# Reading a nanobody interface on a four-helix bundle

A tyrosine juts from one helix of the target, a bacterial four-helix bundle protein, with a hydrophobic patch on one side and a lysine-bearing loop on the other. The binder is a nanobody, and both chains are numbered sequentially rather than by an antibody scheme.

Target sequence: MDLVEMVYRLTEELPASERWGLTSQMRKAAVSVPSNIAEGYGRKATGEYRHHLSIGRASLLELETQVILSQRLGYFRQGEVDAVLNQVQDISKMLSSLVSKLR

Starting nanobody: QVQLQESGGGLVQPGGSLRLSCAASGDISSIDGVGWYRQSPGKQRELVATIFDGGFTLHVYSVKGRFTISRENAKNAWYLQMNSLKPEDTGVYYCHAKTYDIRESWGQGTQVTVSS

Folding the sequences together gives this model.
């Protein structure tokens, strides 16, 4: 299951009061990751590619923080947090490997 | 240099399936990613899906859940499995490879036609 699908499922557990707060923010961050990877991949210059990958990586860290914060606030009761955080780590390793191979 | 050859296109009815293949030759180890693009009549070529070295995949929203990009390492081949095909999927599908030094290679294209 990909990161975006996991985050959308996870955020369904957030209370309605967070619809325009954490739910919206976490979903935006999750979508930003693949969007920036795709945008960077389409660029014709290494610098532009690297720039978009850095934005994607920043969004990954934002999402990670929001997931951890939501867990500490007591919003998550099913343990799906581990699956999301594992996916975040896997994508982070892939992005680091990609960046190291550019140039 | 990387050279690419597509195959697997054809005529299919709505709801049907096709599997496109992309065979690569040349400097395969230099490839960062392989993608499939499509070009509908009168429109610009657009990304459909990409698979990166290391196995991470991306699919555009309009094909997510219906199309799956994959790689077979032993054959230096990439595939696009296309299920639940719709008339709007009609177009020429191109295999595209991009190297780590930002060089691009394109296949010649394979026609996919979805009509009753």

All structures and changes in binding described here come from computation, and none has been checked by measurement.

That tyrosine is target Y41, which the starting nanobody surrounds with G33, T50, F52, H96 and K98. Each mutant is made from, and compared with, the current lead, initially this starting design.

## Around the tyrosine and the hydrophobic patch

What does T50S+E104Q do? It ranks worse and yields no reliable pose. In the lead, T50 in CDR2 rests against target Y41, and E104 in CDR3 forms a salt bridge with target K44. Losing a methyl group or a charge could matter.

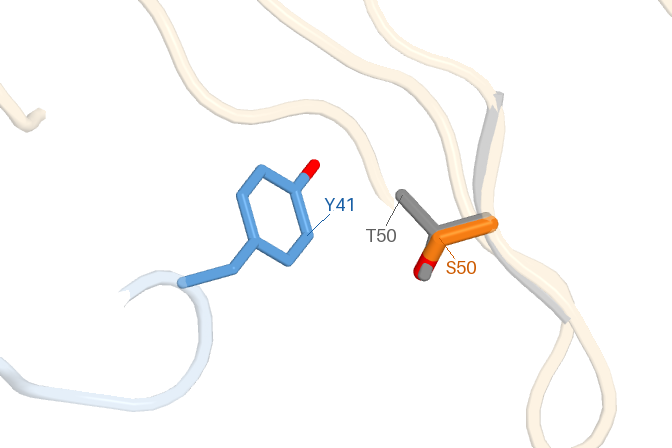
T50S beside target Y41, overlaid on the earlier pose, with the old side chain gray, the new one orange and the target blue. Here and below, any dashes link polar atoms that lie close in one sampled model; a bond that most other predictions lack is treated as absent in the text.

How does Y100W+E104W fare in CDR3? It is predicted to diminish binding. Y100 lies against target K101, and tryptophan at 104 cannot keep the charge pairing with target K44. The mutant's placement is too uncertain to show whether bulk also plays a part.

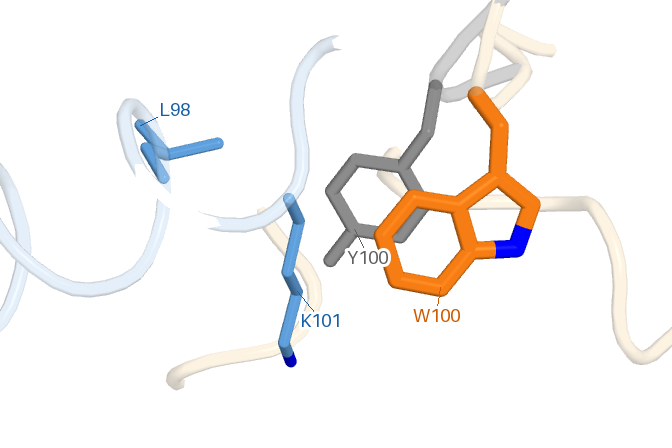
Y100W overlaid on the earlier pose, near target L98 and K101.

What about F52L+F56D in CDR2? The pair is predicted to be damaging, with no dependable binding mode. F52 covers target I37, Y41 and L98, and F56 covers target I37, I91 and M94. Shrinking one ring and replacing the other with a charge probably suits this greasy surface poorly.

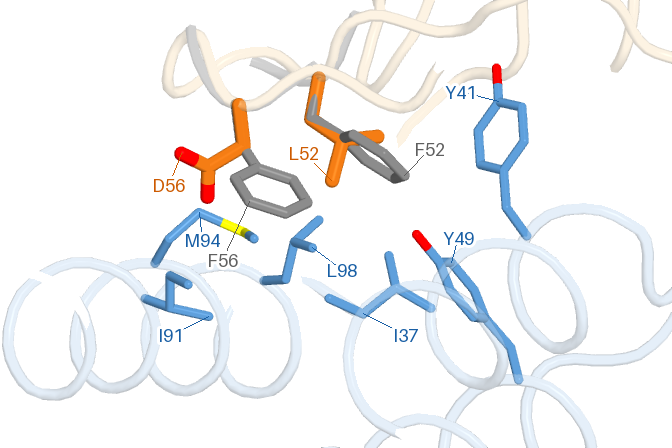
F52L+F56D overlaid on the earlier pose, facing target I37, Y41, I91, M94 and L98.

How does F52Y+Y100F compare? It ranks worse, and its pose is unresolved. One hydroxyl is added near target I37 and L98, and another is removed from the ring beside target K101. The first may lack a polar partner, but the swaps cannot be judged separately.

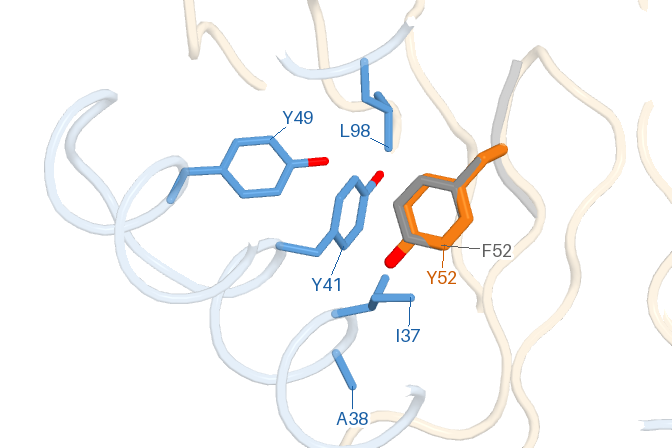
F52Y overlaid on the earlier pose, among target I37, Y41 and L98.

What follows from G33E+G35N? Predicted binding falls. The backbone of G33 in CDR1 hydrogen-bonds to target Y41, which G35 only grazes. Two polar side chains might crowd the ring, though no trustworthy pose shows this.

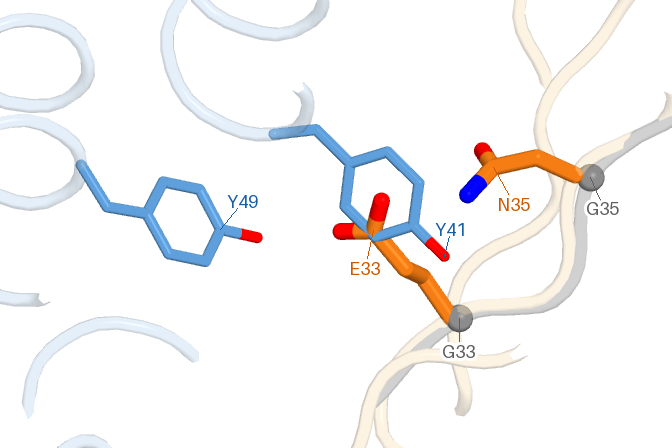
G33E+G35N overlaid on the earlier pose, near target Y41 and Y49.

## Toward the second tyrosine and the lysines

How does D32R+F52Y+I102G rank? It ranks worse, without a settled pose. The swaps reverse the charge of D32, which hydrogen-bonds to target Y49, add a hydroxyl over the hydrophobic patch, and remove the side chain touching target K44, T46 and Y49. Any could contribute.

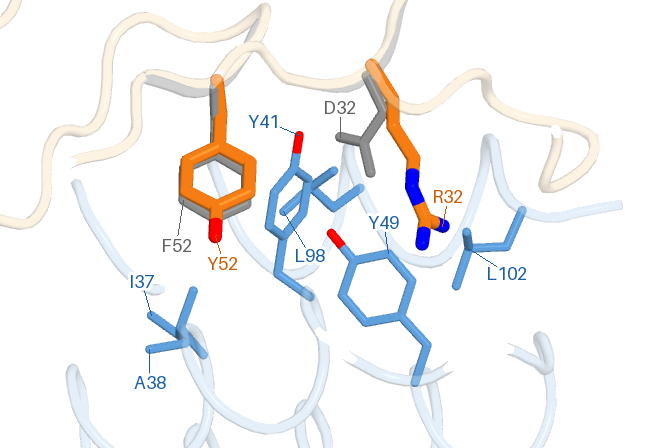
F52Y and D32R overlaid on the earlier pose, with target I37, Y41, Y49 and L98.

What is the effect of D32I+T50K? It is predicted to be damaging. An isoleucine side chain cannot hydrogen-bond to target Y49, and lysine puts a long, charged chain where threonine meets target Y41. Both are plausible costs, but the complex is not reliably modelled.

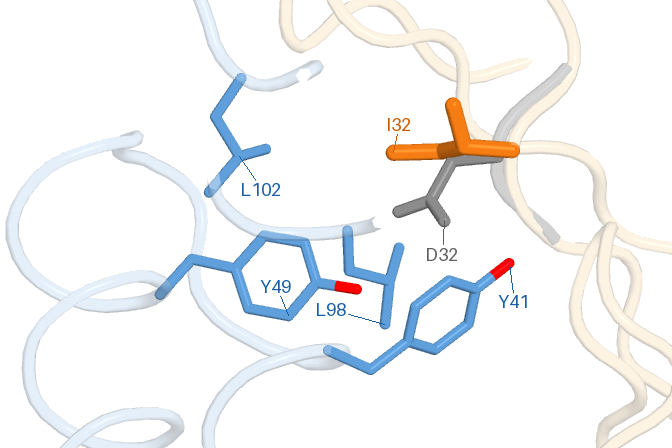
D32I overlaid on the earlier pose, near target Y41, Y49 and L98.

Where does G33A+I102G land? It ranks worse, and its docking is uncertain. Alanine adds a methyl group near target Y41, while glycine gives up the packing against target K44, T46 and Y49. The pair says little about either swap alone.

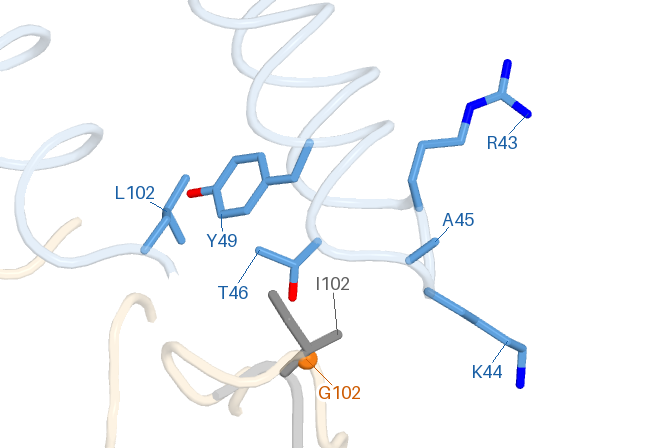
I102G beside target K44, T46 and Y49.

What does D32R+F56M bring? It is predicted to diminish binding, and no firm pose emerges. Arginine replaces the acidic partner of target Y49, and flexible methionine replaces the ring on target I37, I91 and M94. Hydrophobic character at 56 does not suffice in this combination.

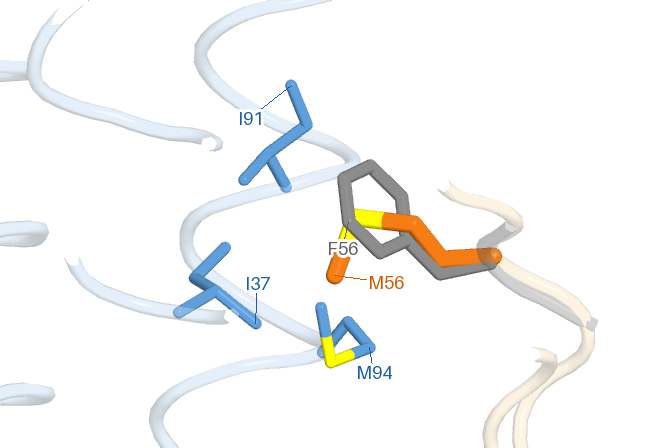
F56M overlaid on the earlier pose, facing target I37, I91 and M94.

And D32M+E104Y? This mutant ranks worse, with an unclear placement. It removes two carboxylates, one bonded to target Y49 and one paired with target K44. Losing negative charge near a lysine-rich edge may be the cost.

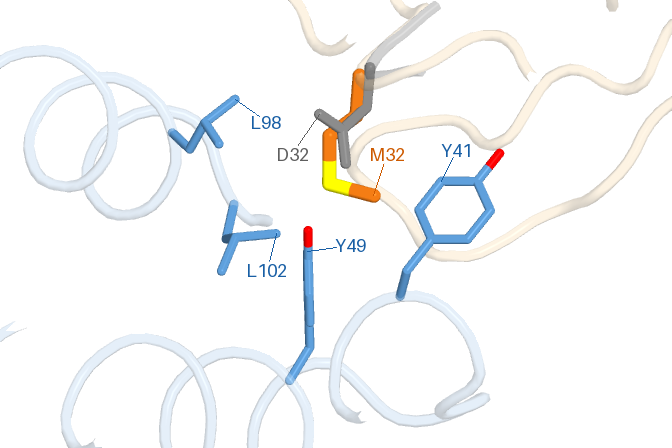
D32M near target Y41, Y49, L98 and L102.

How does D53A+I102G perform? It is predicted to be damaging. Alanine in CDR2 cannot keep the salt bridge from D53 to target K101, and CDR3 loses its side chain on target K44, T46 and Y49. No credible pose is available to separate the two.

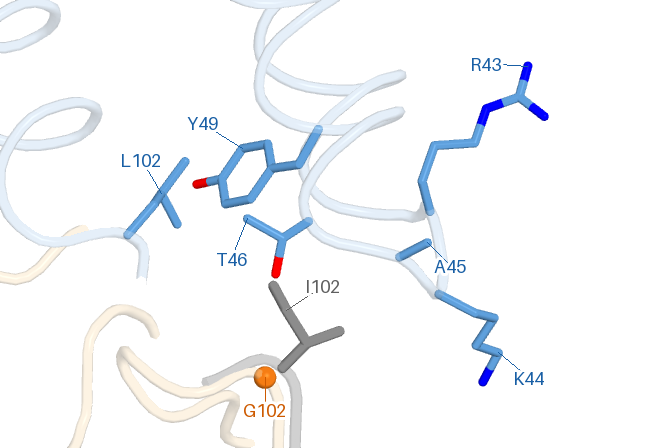
I102G overlaid on the earlier pose, near target K44, T46 and Y49.

## The CDR2 strand and the CDR3 tip

What comes of F56Y+L58I? It is predicted to boost binding greatly and becomes the current lead. Y56 still covers target I37, I91 and M94, and I58 still meets target P34, I37 and A38. Binder K98 gains a hydrogen bond to the backbone of target G40. Such similar contacts hardly explain so large a gain, though a snugger fit is possible.

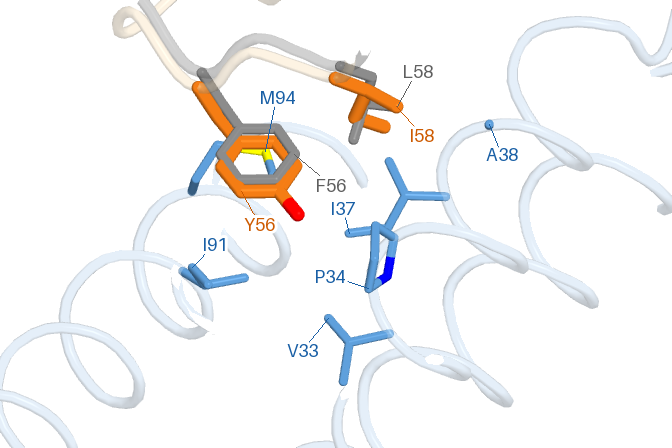
F56Y+L58I against target P34, I37, A38, I91 and M94.

How does V34Y+Y100W measure up? It ranks worse. Position 34 in CDR1 only brushes target Y41 either way. W100 keeps target K101 but loses the lead's packing on target L98 and its backbone bond to target R103. Binder D32 and G33 also lose their hydrogen bonds to the target tyrosines, and new packing by binder L47 and F52 apparently does not compensate.

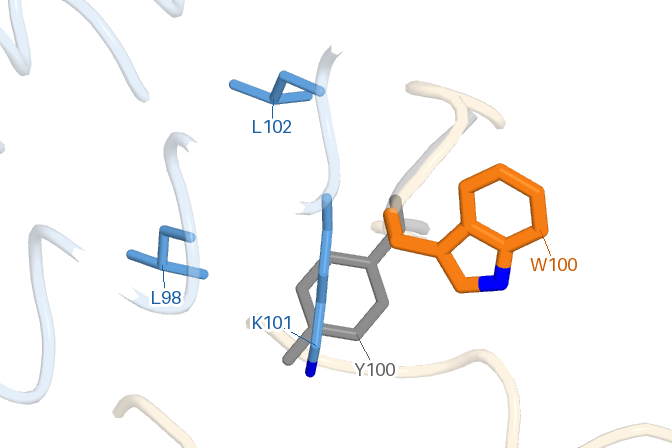
Y100W near target L98, K101 and L102.

What happens with Y56F+Y100P+I102G? Predicted binding diminishes. F56 touches the same residues as Y56, P100 retains only target K101, and G102 scarcely reaches the target. Binder D32 trades target Y49 for a salt bridge with target K101, G33 loses its hydrogen bond, and L47 gains packing on target Y41. The missing hydroxyl or proline's rigidity might be responsible.

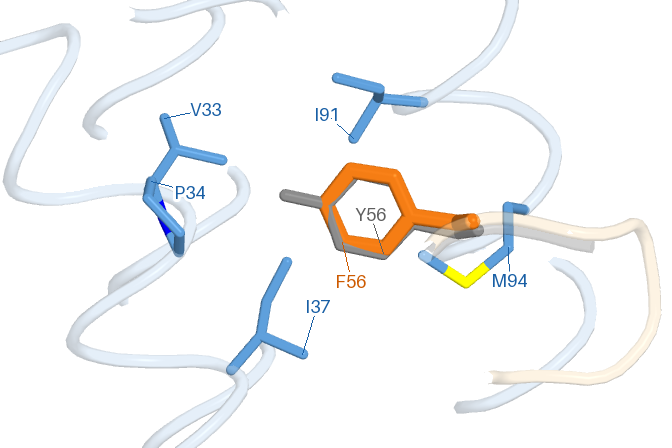
Y56F facing target I37, I91 and M94.

What does G54I+Y100D+I102G do? It is predicted to be advantageous and takes over as the current lead. Where glycine made no steady contact, I54 packs on target M94, extending the hydrophobic cover. D100 lies against target K101, a plausible charge match, while G102 makes only glancing contact. Framework residues Y37 and L47 gain packing on target Y41 and A38, respectively.

Binder D32 again moves from target Y49 to K101, and G33 loses its bond. The previous mutant shares those shifts and I102G, so the difference probably lies at 54, 56 or 100.

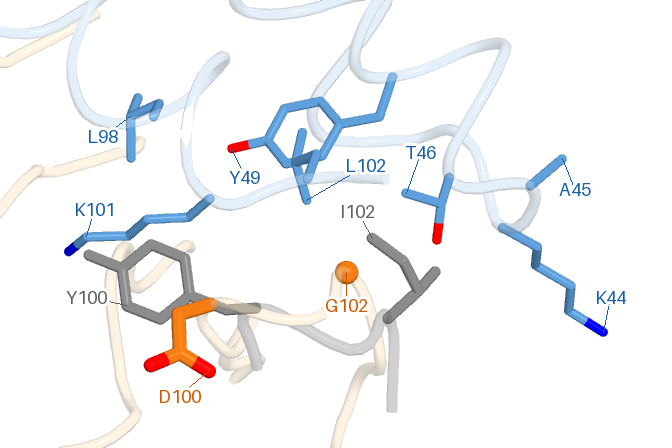
I102G and Y100D near target K44, T46, Y49 and K101.

## The tyrosine pocket and its flanks

How does G33M+K98I fare? It ranks far worse and has no reliable pose. K98 in CDR3 packs on target Y41 and Y49 and hydrogen-bonds to the backbone of target Y41 and R43. Isoleucine lacks that reach and polar tip, and methionine may overfill the space beside the ring.

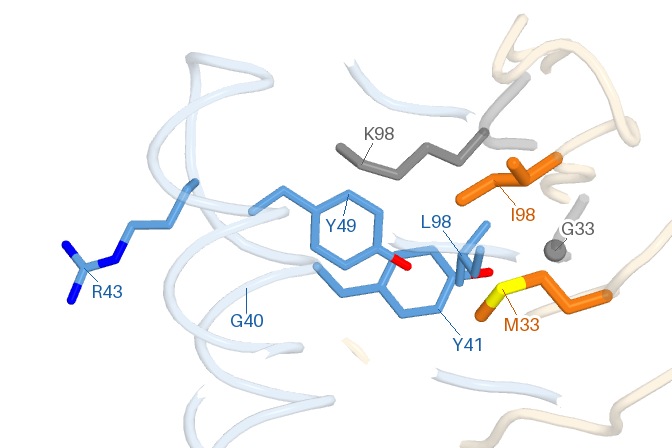
K98I and G33M overlaid on no other residues than target G40, Y41, R43, Y49 and L98.

What about G33A+E104Q? The pair is predicted to boost binding and becomes the current lead. A33 packs on target Y41, which glycine only grazed. E104 was by now hardly touching target K44, so glutamine has little to lose, and it skims target G42, R43 and K44. The gain comes despite binder F52 losing its packing on target Y41 and K98 losing its bond to that residue's backbone. Both swaps appeared in poorer mutants earlier, suggesting that context matters.

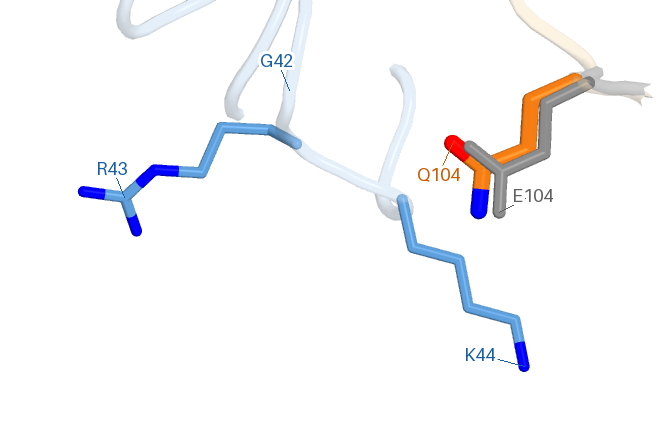
E104Q beside target G42, R43 and K44.

What is the result of H96R+D101N in CDR3? It is predicted to be severely damaging. H96 packs on target Y41 and hydrogen-bonds to it. R96 keeps the packing and the bond from its own backbone, while reaching target G42 and bonding to the backbone of target Y41 and R43. Position 101 remains marginal, near target T46 and L102. The contacts do not explain the drop, although added positive charge near a basic loop might.

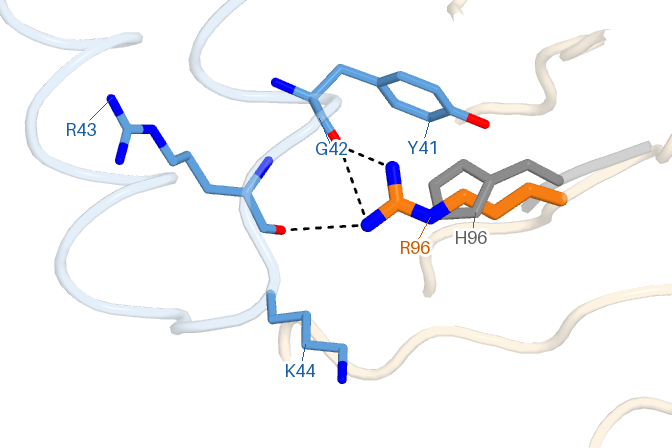
H96R among target Y41, G42, R43 and K44.

How does F52P+Y56F rank? It ranks far worse, with no convincing pose. Proline removes the ring covering target I37, M94 and L98 and may distort CDR2. Position 56 also loses its hydroxyl, so the blame cannot be assigned.

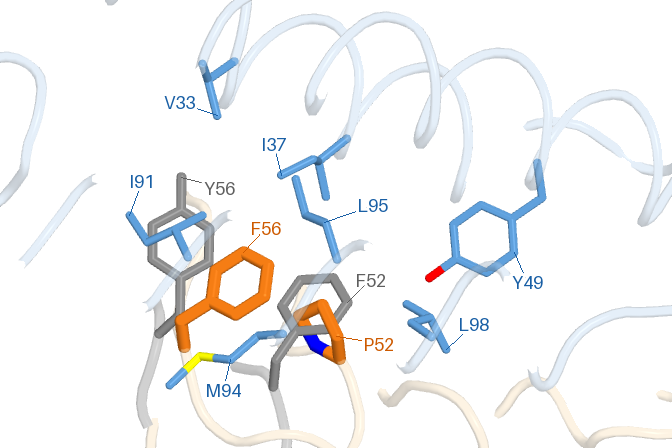
Y56F and F52P near target I37, I91, M94 and L98.

## The interface as a whole

The best design carries G33A+G54I+F56Y+L58I+Y100D+I102G+E104Q. It ranks far better than the start, and its interface is confidently predicted.

Final nanobody: QVQLQESGGGLVQPGGSLRLSCAASGDISSIDAVGWYRQSPGKQRELVATIFDIGYTIHVYSVKGRFTISRENAKNAWYLQMNSLKPEDTGVYYCHAKTDDGRQSWGQGTQVTVSS

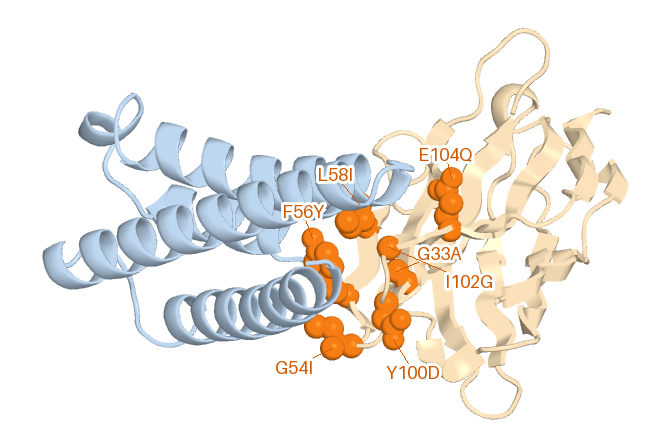
The final complex, with the target pale blue, the binder pale orange and side chains that differ from the start as orange spheres.

The predictions favor enclosing target Y41 with small residues at binder positions 33 and 35, backed by Y37, L47, T50 and H96. Binder K98 supplies a long chain that packs on both target tyrosines and bonds to the loop backbone.

Over target P34, I37, A38, I91, M94 and L98, they favor aromatic rings at binder 52 and 56, with phenylalanine and tyrosine respectively, and isoleucines at 54 and 58. At the edges they favor complementary charge: binder D32 and D100 near target K101, and binder K64, which was never varied, against target D2 and E5.

They disfavor combinations that crowd target Y41, strip the CDR2 rings, or replace binder D32, H96 or K98. Because every mutant combines swaps, these preferences are firmer for the combinations than for any single position.